Fitting a helix to an acidic patch on a DUSAM domain

How can a binder grip a surface where acidic side chains sit among leucines and prolines? Carboxylates want water or polar partners, while their greasy neighbors favor burial. This is the problem on a DUSAM domain-containing protein from Myxococcota, approached here with a 74-residue minibinder. Nothing was tested at the bench: all structures and binding effects are computed.

Target: MQTDRYDWLLVQLDEVGEAVSKIAAALLDVEVDQEQLLPLDQQTDALLEEVFDHGRIALVDARTAAMILRPPSRIRAYAQLLAQKSRLLHELGRVQASHALAGRALALQLEAADLETDPEKVDHAAIEALLDRDPPLHLGARQQQLLDALDGSE

Starting binder: SEEEVRAVYEELQEAAENGDMTEEMEEIMRQLEEIMEAGDYGPKAMRKFARLRRDLRFLKEQQEAERKREKRQQ

The predicted pose of the binder on its target:
């Protein structure tokens, strides 16, 4: 029973990783246009709902969402998919929604880092990319505290 | 990259020479020195650098806003 849930988790995380890679590849293609991005956004929405119950998870704060989504690998997968959807939304002209979603992705990556026991599994590259977003994402007091902890952990 | 870290560090050195340094900017400069002295530009260091660069941007925006306000009062 518990082994079956772990196997199912690994299958779902692989599916999310493939979607993240597909979105990233599409966004690097200079010939891609809105007609090619819209189906990808719809597929992303379907995956967010199917794997993460996104409609309900989006209603709670990032700390509560992270506690529901555990383990940290699942939190990171959700945050990665949200970050890619934010990029899709930006290319589709939905700039405010993109910014809000990217801010939530950053908060969740920091929550995942806080819960992670293996420091090598912290996704520093994802956090770096989100910190480099333009315009800059908002950092609340908790996010700054989590970054302080992450900076001091070595 | 190392080049990006060094470029921001040199920007802070120029601010110091021009008398534009604040305590917050001095702390950023010290942390950039730690990154450069360690010589490790891996993912963790670059994530820390991204935060420092972001913080510096806001500090400089605050300085510029303050300068404009003082000009208007004279």
């Amino acid at each position: 029973m518990q082994t079956d849930r772990y196997d199912w988790l690994l299958v779902q995380l692989d599916e999310v990783g493939e979607a993240v890679s597909k979105i990233a590849a599409a966004l690097l293609d200079v010939e891609v246009d809105q007609e090619q991005l819209l189906p990808l956004d719809q597929q992303t929405d379907a995956l967010l709902e199917e794997v993460f119950d996104h409609g309900r998870i989006a209603l709670v704060d990032a700390r509560t969402a992270a506690m529901i989504l555990r383990p940290p690998s699942r939190i990171r997968a959700y945050a990665q998919l949200l970050a890619q959807k934010s990029r899709l939304l930006h290319e589709l002209g939905r700039v405010q929604a993109s910014h809000a979603l990217a801010g939530r992705a950053l908060a969740l990556q920091l929550e995942a880092a806080d819960l992670e026991t293996d420091p090598e599994k912290v996704d520093h590259a994802a956090i770096e990319a989100l910190l480099d977003r333009d315009p800059p994402l908002h950092l609340g007091a908790r996010q700054q505290q989590l970054l302080d902890a992450l900076d001091g952990s070595e | 990259s190392e080049e990006e870290v060094r470029a921001v560090y040199e920007e802070l050195q120029e601010a110091a020479e021009n008398g534009d340094m604040t305590e917050e900017m001095e702390e950023i400069m010290r942390q950039l020195e730690e990154i450069m002295e360690a010589g490790d530009y891996g993912p963790k260091a670059m994530r820390k650098f991204a935060r420092l660069r972001r913080d510096l941007r806001f500090l400089k925006e605050q300085q510029e806003a303050e300068r404009k306000r003082e000009k208007r009062q004279q």

The binder's third helix meets two target helices and the loop between them. Residues numbered above 100 belong to the target, the rest to the binder. Each mutant is built on and compared with the baseline, the best design so far.

True or false: Met21Ala, Arg54Asn and Arg57Met would boost affinity. Met21 has no steady contact, Arg54 meets Leu139 and the Leu137 backbone, and Arg57 pairs with Asp134 beside Pro136. False; predicted affinity drops sharply, and no reliable pose emerges. Losing positive charge beside an acidic loop may be responsible.

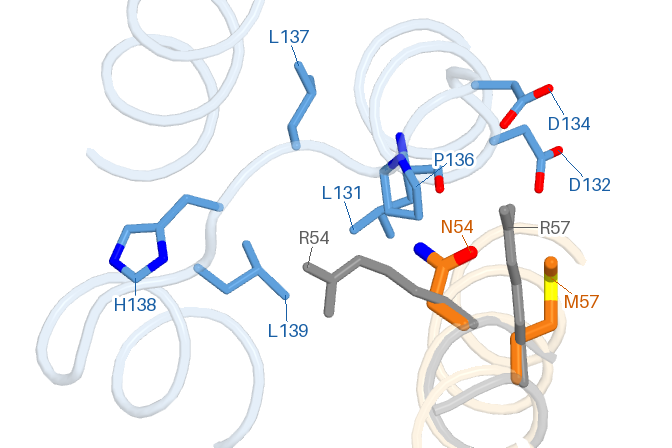
Arg54Asn and Arg57Met overlaid on the baseline pose near Asp134 and Leu137, with old side chains gray, new ones orange and target residues blue. Each close-up shows one of several predicted models, with close polar atoms joined by dashes; the description keeps to bonds found in a majority of the models.

What happens when Ala50Pro, Arg54Lys and Arg57Ala are introduced? Ala50 rests against Glu128 and Leu131, and both arginines hold the loop. Modelled affinity falls steeply, with no dependable placement. Proline may distort the contact helix, while alanine cannot form Arg57's salt bridge.

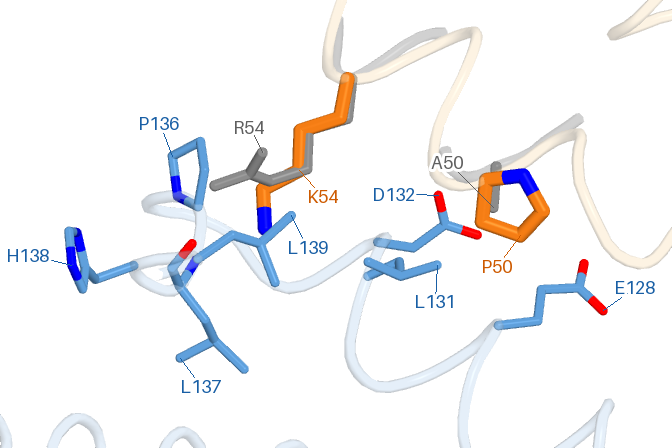
Ala50Pro and Arg54Lys overlaid on the baseline pose near Glu128, Leu131 and Leu137.

Predict the consequence of Glu23Pro, Arg47Met and Phe58Val. Glu23 lies off the interface and Phe58 touches Pro136. Arg47 hydrogen-bonds to His124, pairs with Asp151 and lies along Ile127, Glu128 and Leu150. Engagement is predicted to strengthen, so this becomes the baseline. Met47 retains His124, Ile127 and Leu150, Val58 retains Pro136, and Pro23 stays clear. Arg51 gains hydrogen bonds to Gln144, though Arg57 lets go of Asp134 and Pro136. Methionine may suit that greasy patch, but the credit cannot be divided.

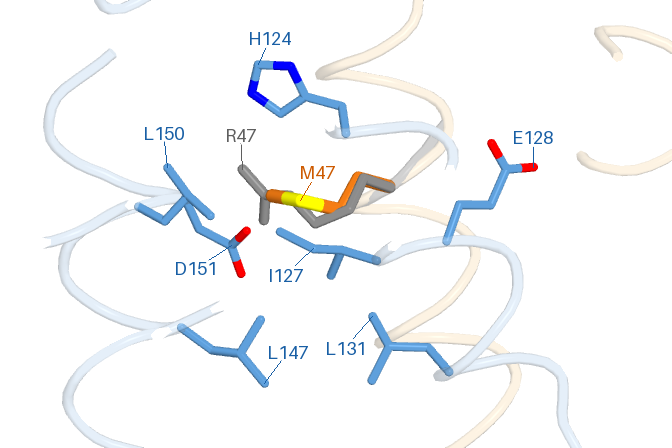
Arg47Met among His124, Ile127, Leu150 and Asp151.

True or false: Arg54Asn, Asp55Gln and Glu61Tyr would raise affinity. Arg54 touches Pro136, Leu139 and the Leu137 backbone, Asp55 has no steady partner, and Glu61 sits near the like-charged Asp134. True, computed affinity goes up, and all three enter the baseline. Asn54 keeps the backbone hydrogen bond and meets Leu131, while Gln55 grazes Gln144. Tyr61 hydrogen-bonds to Asp134 and covers Pro135 and Pro136, plausibly turning repulsion into attraction. Met47 also spreads onto Glu128, Leu147 and Asp151. Arg54Asn appeared in the first mutant too, so its companions evidently matter.

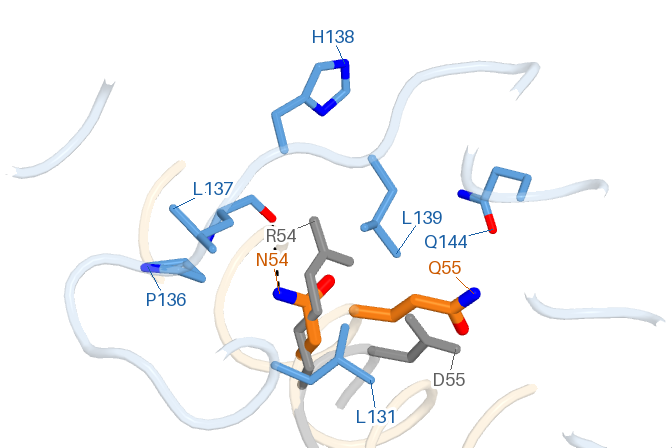
Arg54Asn and Asp55Gln near Leu131, Leu137 and Gln144.

What do Lys44Leu, Arg53Asn and Val58Met do to affinity? Lys44 touches Asp151, Arg53 pairs with Asp132, and Val58 meets Pro136. Predicted affinity falls a long way. Leu44 shifts to His124 and Glu154 and Met58 keeps Pro136, but Asn53 finds no partner and Met47's contacts shrink. The missing salt bridge is a likely contributor.

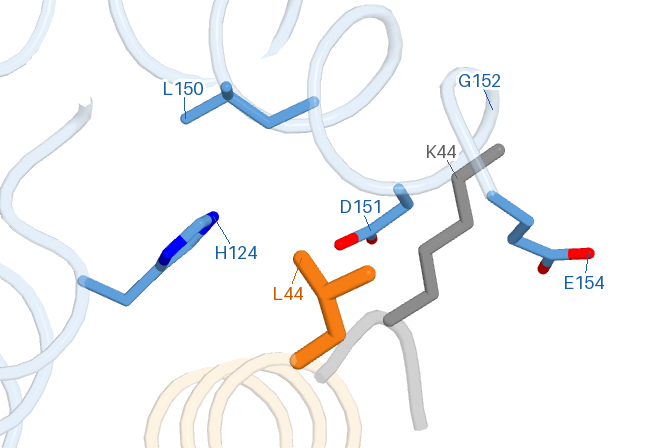
Lys44Leu near His124, Asp151 and Glu154.

Predict the effect of Ala50Thr, Arg53Lys and Gln55Arg, where the old residues respectively meet Glu128 and Leu131, pair with Asp132, and brush Gln144. Expect much weaker engagement, with no trustworthy pose. Lysine preserves the charge, so charge at 53 alone seems insufficient; threonine's branching may also sit poorly in the helix.

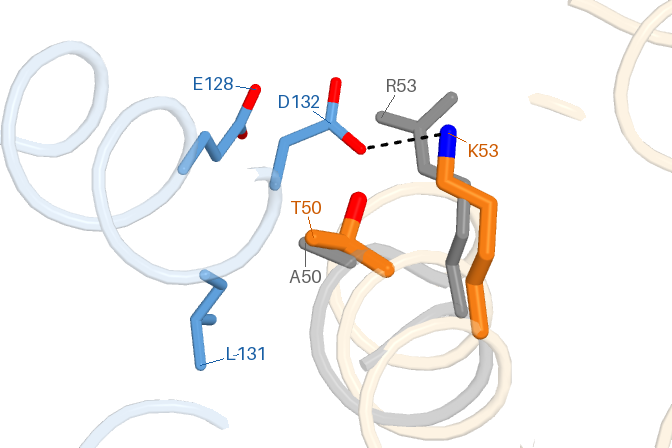
Ala50Thr and Arg53Lys beside Glu128, Leu131 and Asp132.

True or false: Ala50Glu, Asn54Asp and Arg57Asp would improve affinity. Ala50 and Asn54 flank Leu131, and Arg57 now touches Pro136 and grips Asp132 by side chain and backbone. False; modelled affinity plunges and the placement becomes uncertain. The new carboxylates are probably repelled by Glu128 and Asp132.

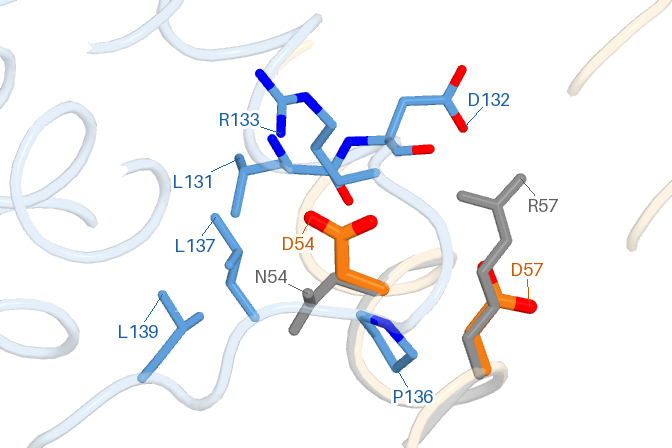
Asn54Asp and Arg57Asp overlaid on the baseline pose near Leu131, Asp132 and Pro136.

How does affinity respond to Ala50Ser, Arg57Ile and Tyr61Lys? Ala50 faces Glu128 and Leu131, Arg57 holds Asp132, and Tyr61 covers Asp134 through Pro136. It is predicted to fall sharply, without a settled pose. Isoleucine cannot pair with Asp132, and lysine lacks a ring to lay over the prolines.

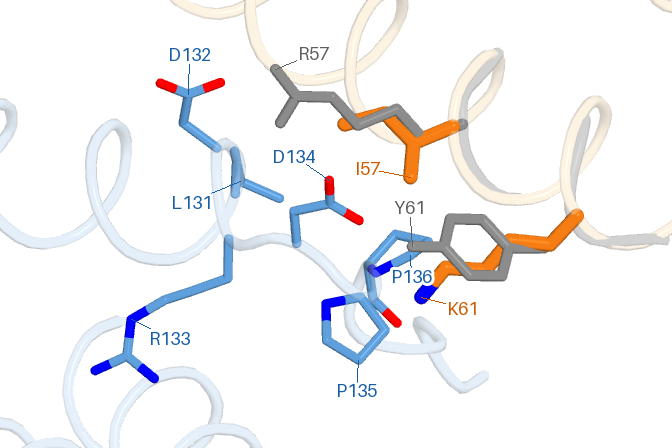
Arg57Ile and Tyr61Lys overlaid on the baseline pose along Asp132 through Pro136.

Predict the result of Arg53Tyr, Asn54Tyr and Tyr61Lys, replacing the partners of Asp132, the Leu137 backbone and Asp134, respectively. Engagement is computed to be far weaker, with no convincing pose. Tyrosine gives up the salt bridge at 53 and may crowd the loop at 54.

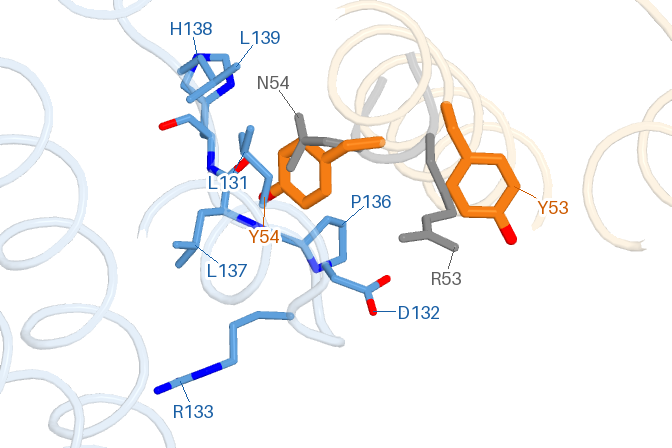
Arg53Tyr and Asn54Tyr overlaid on the baseline pose near Asp132 and Leu137.

True or false: Met46Asp, Arg51Gln and Tyr61Trp would strengthen binding. Met46 skims Glu128 and Tyr61 hydrogen-bonds to Asp134. Arg51 bonds to Gln144, lies on Leu147 and pairs with Asp148 and Asp151. False; predicted affinity goes far down. Asp46 puts like charge beside Glu128. Gln51 keeps Leu147 and a hydrogen bond to Asp148 but forms no salt bridge, and Trp61 keeps the prolines but loses Asp134. Packing alone apparently cannot replace these polar links.

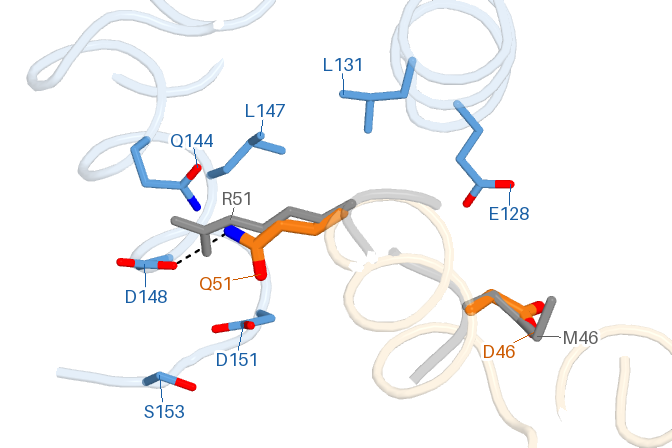
Met46Asp and Arg51Gln near Glu128, Leu147, Asp148 and Asp151.

What follows from Lys44Tyr, Arg53Ala and Asn54Ala, whose old side chains reach Asp151, Asp132 and the Leu137 backbone, respectively? Modelled affinity falls heavily, and the binder has no clear position. Neither alanine offers a polar side chain, which probably loosens the hold on the target.

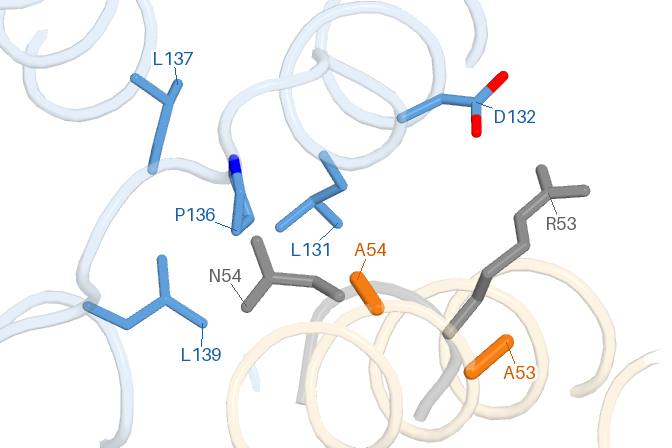
Arg53Ala and Asn54Ala overlaid on the baseline pose near Asp132 and Leu137.

Predict how Met47Phe, Arg51Phe and Gln55Ser affect engagement. Met47 nestles among Ile127, Leu147 and Leu150, Arg51 bridges Asp148 and Asp151, and Gln55 grazes Gln144. The prediction is much weaker engagement and no reliable pose. A rigid ring may fit less well than flexible methionine, and Phe51 cannot answer the aspartates' charge.

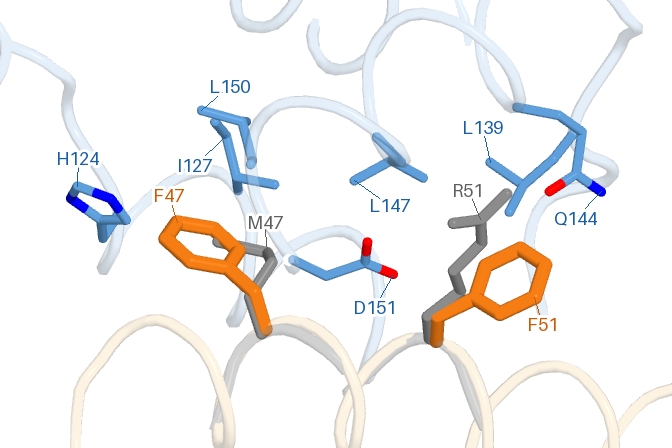
Met47Phe and Arg51Phe overlaid on the baseline pose near Ile127, Leu147 and Asp151.

True or false: restoring starting residues through Met47Arg, Val58Phe and Tyr61Glu would boost affinity. Met47 covers the greasy patch, while Val58 and Tyr61 share Pro136. False; computed affinity drops greatly. Arg47 regains its bonds to His124 and Asp151 but leaves Glu128 and Leu147. Phe58 adds His138, and Glu61 keeps only Pro136. The regained salt bridge seemingly cannot offset what is lost.

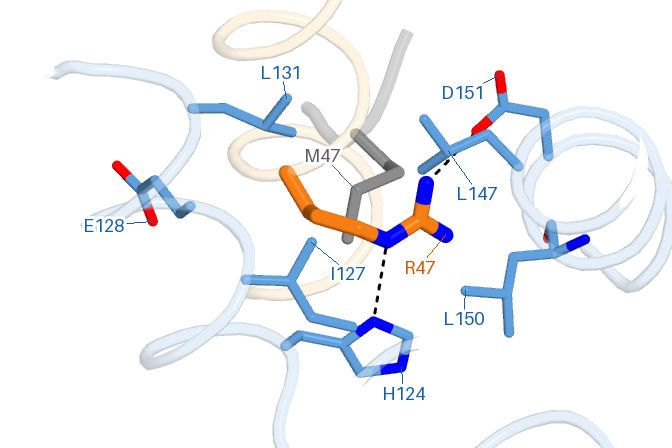
Met47Arg among His124, Ile127, Leu147 and Asp151.

What happens with Arg51Phe, Arg57Ile and Val58Ala? The arginines hold Asp148, Asp151 and Asp132, and Val58 touches Pro136. Predicted affinity falls steeply, leaving no credible pose. Nonpolar replacements probably strand carboxylates on both target helices.

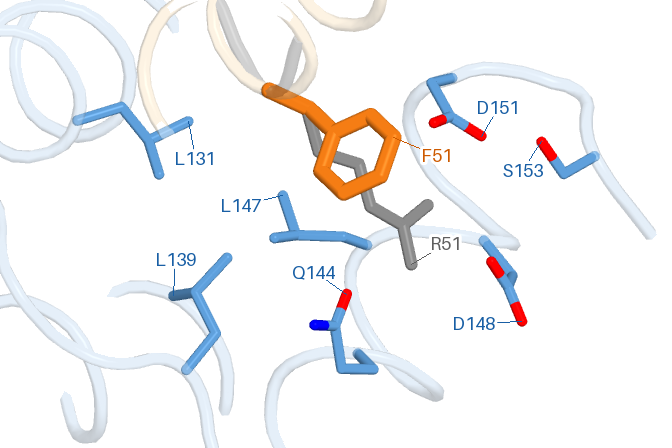
Arg51Phe overlaid on the baseline pose near Gln144, Asp148 and Asp151.

Predict the consequence of Pro43Arg, Ala50Leu and Tyr61Glu. Pro43 brushes Glu128, Ala50 meets Glu128 and Leu131, and Tyr61 caps the loop. Engagement is predicted to weaken, though not drastically. Arg43 reaches His124, and Leu50 keeps alanine's contacts and adds Asp132, so a larger residue can fit here. Glu61 touches Pro136 and hydrogen-bonds to His138 but abandons Asp134 and Pro135, a plausible cost.

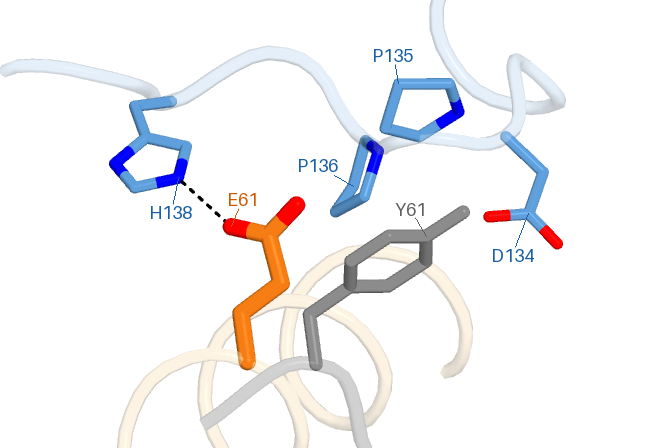
Tyr61Glu near Asp134, Pro135, Pro136 and His138.

True or false: Gln55Asn, Arg57Gln and Val58Asp would raise affinity. Gln55 skims Gln144, Arg57 grips Asp132, and Val58 rests on Pro136. False; modelled affinity goes far down, and the pose is uncertain. Glutamine forfeits the salt bridge, and aspartate likely suits proline's nonpolar ring poorly.

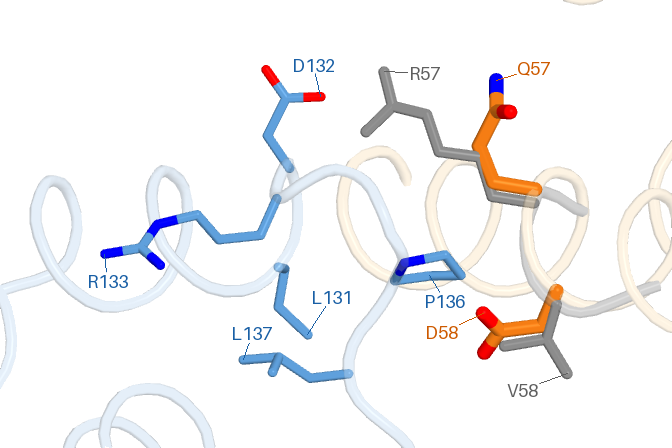
Arg57Gln and Val58Asp overlaid on the baseline pose near Asp132 and Pro136.

The best design therefore carries Glu23Pro, Arg47Met, Arg54Asn, Asp55Gln, Phe58Val and Glu61Tyr. It is predicted to bind far better than the start, with a confidently modelled interface.

Final binder: SEEEVRAVYEELQEAAENGDMTPEMEEIMRQLEEIMEAGDYGPKAMMKFARLRNQLRVLKYQQEAERKREKRQQ

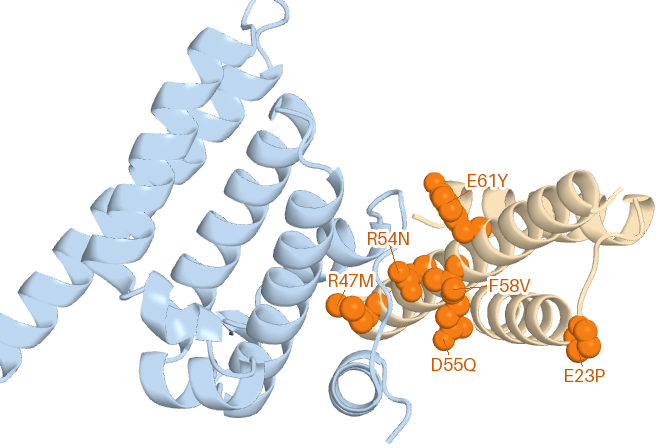
The final complex, with the target pale blue, the binder pale orange and side chains changed from the start as orange spheres.

So what does this target want? Replacements always came in groups, so individual preferences are inferences. The predictions favor arginine at binder position 51 for Gln144, Asp148 and Asp151, and at 53 and 57 for Asp132, with Lys44 and Lys48 beside Asp151. They favor flexible, nonpolar methionine at 47 against Ile127, Leu147 and Leu150, and alanine at 50 against Leu131. Along the loop, they favor asparagine at 54 for the Leu137 backbone, valine at 58 for Pro136, and tyrosine at 61 to cover the prolines while bonding to Asp134. They argue against removing those three arginines, facing the target's acids with more acids, putting proline in the middle of the contact helix, or trading Tyr61 for a charged residue.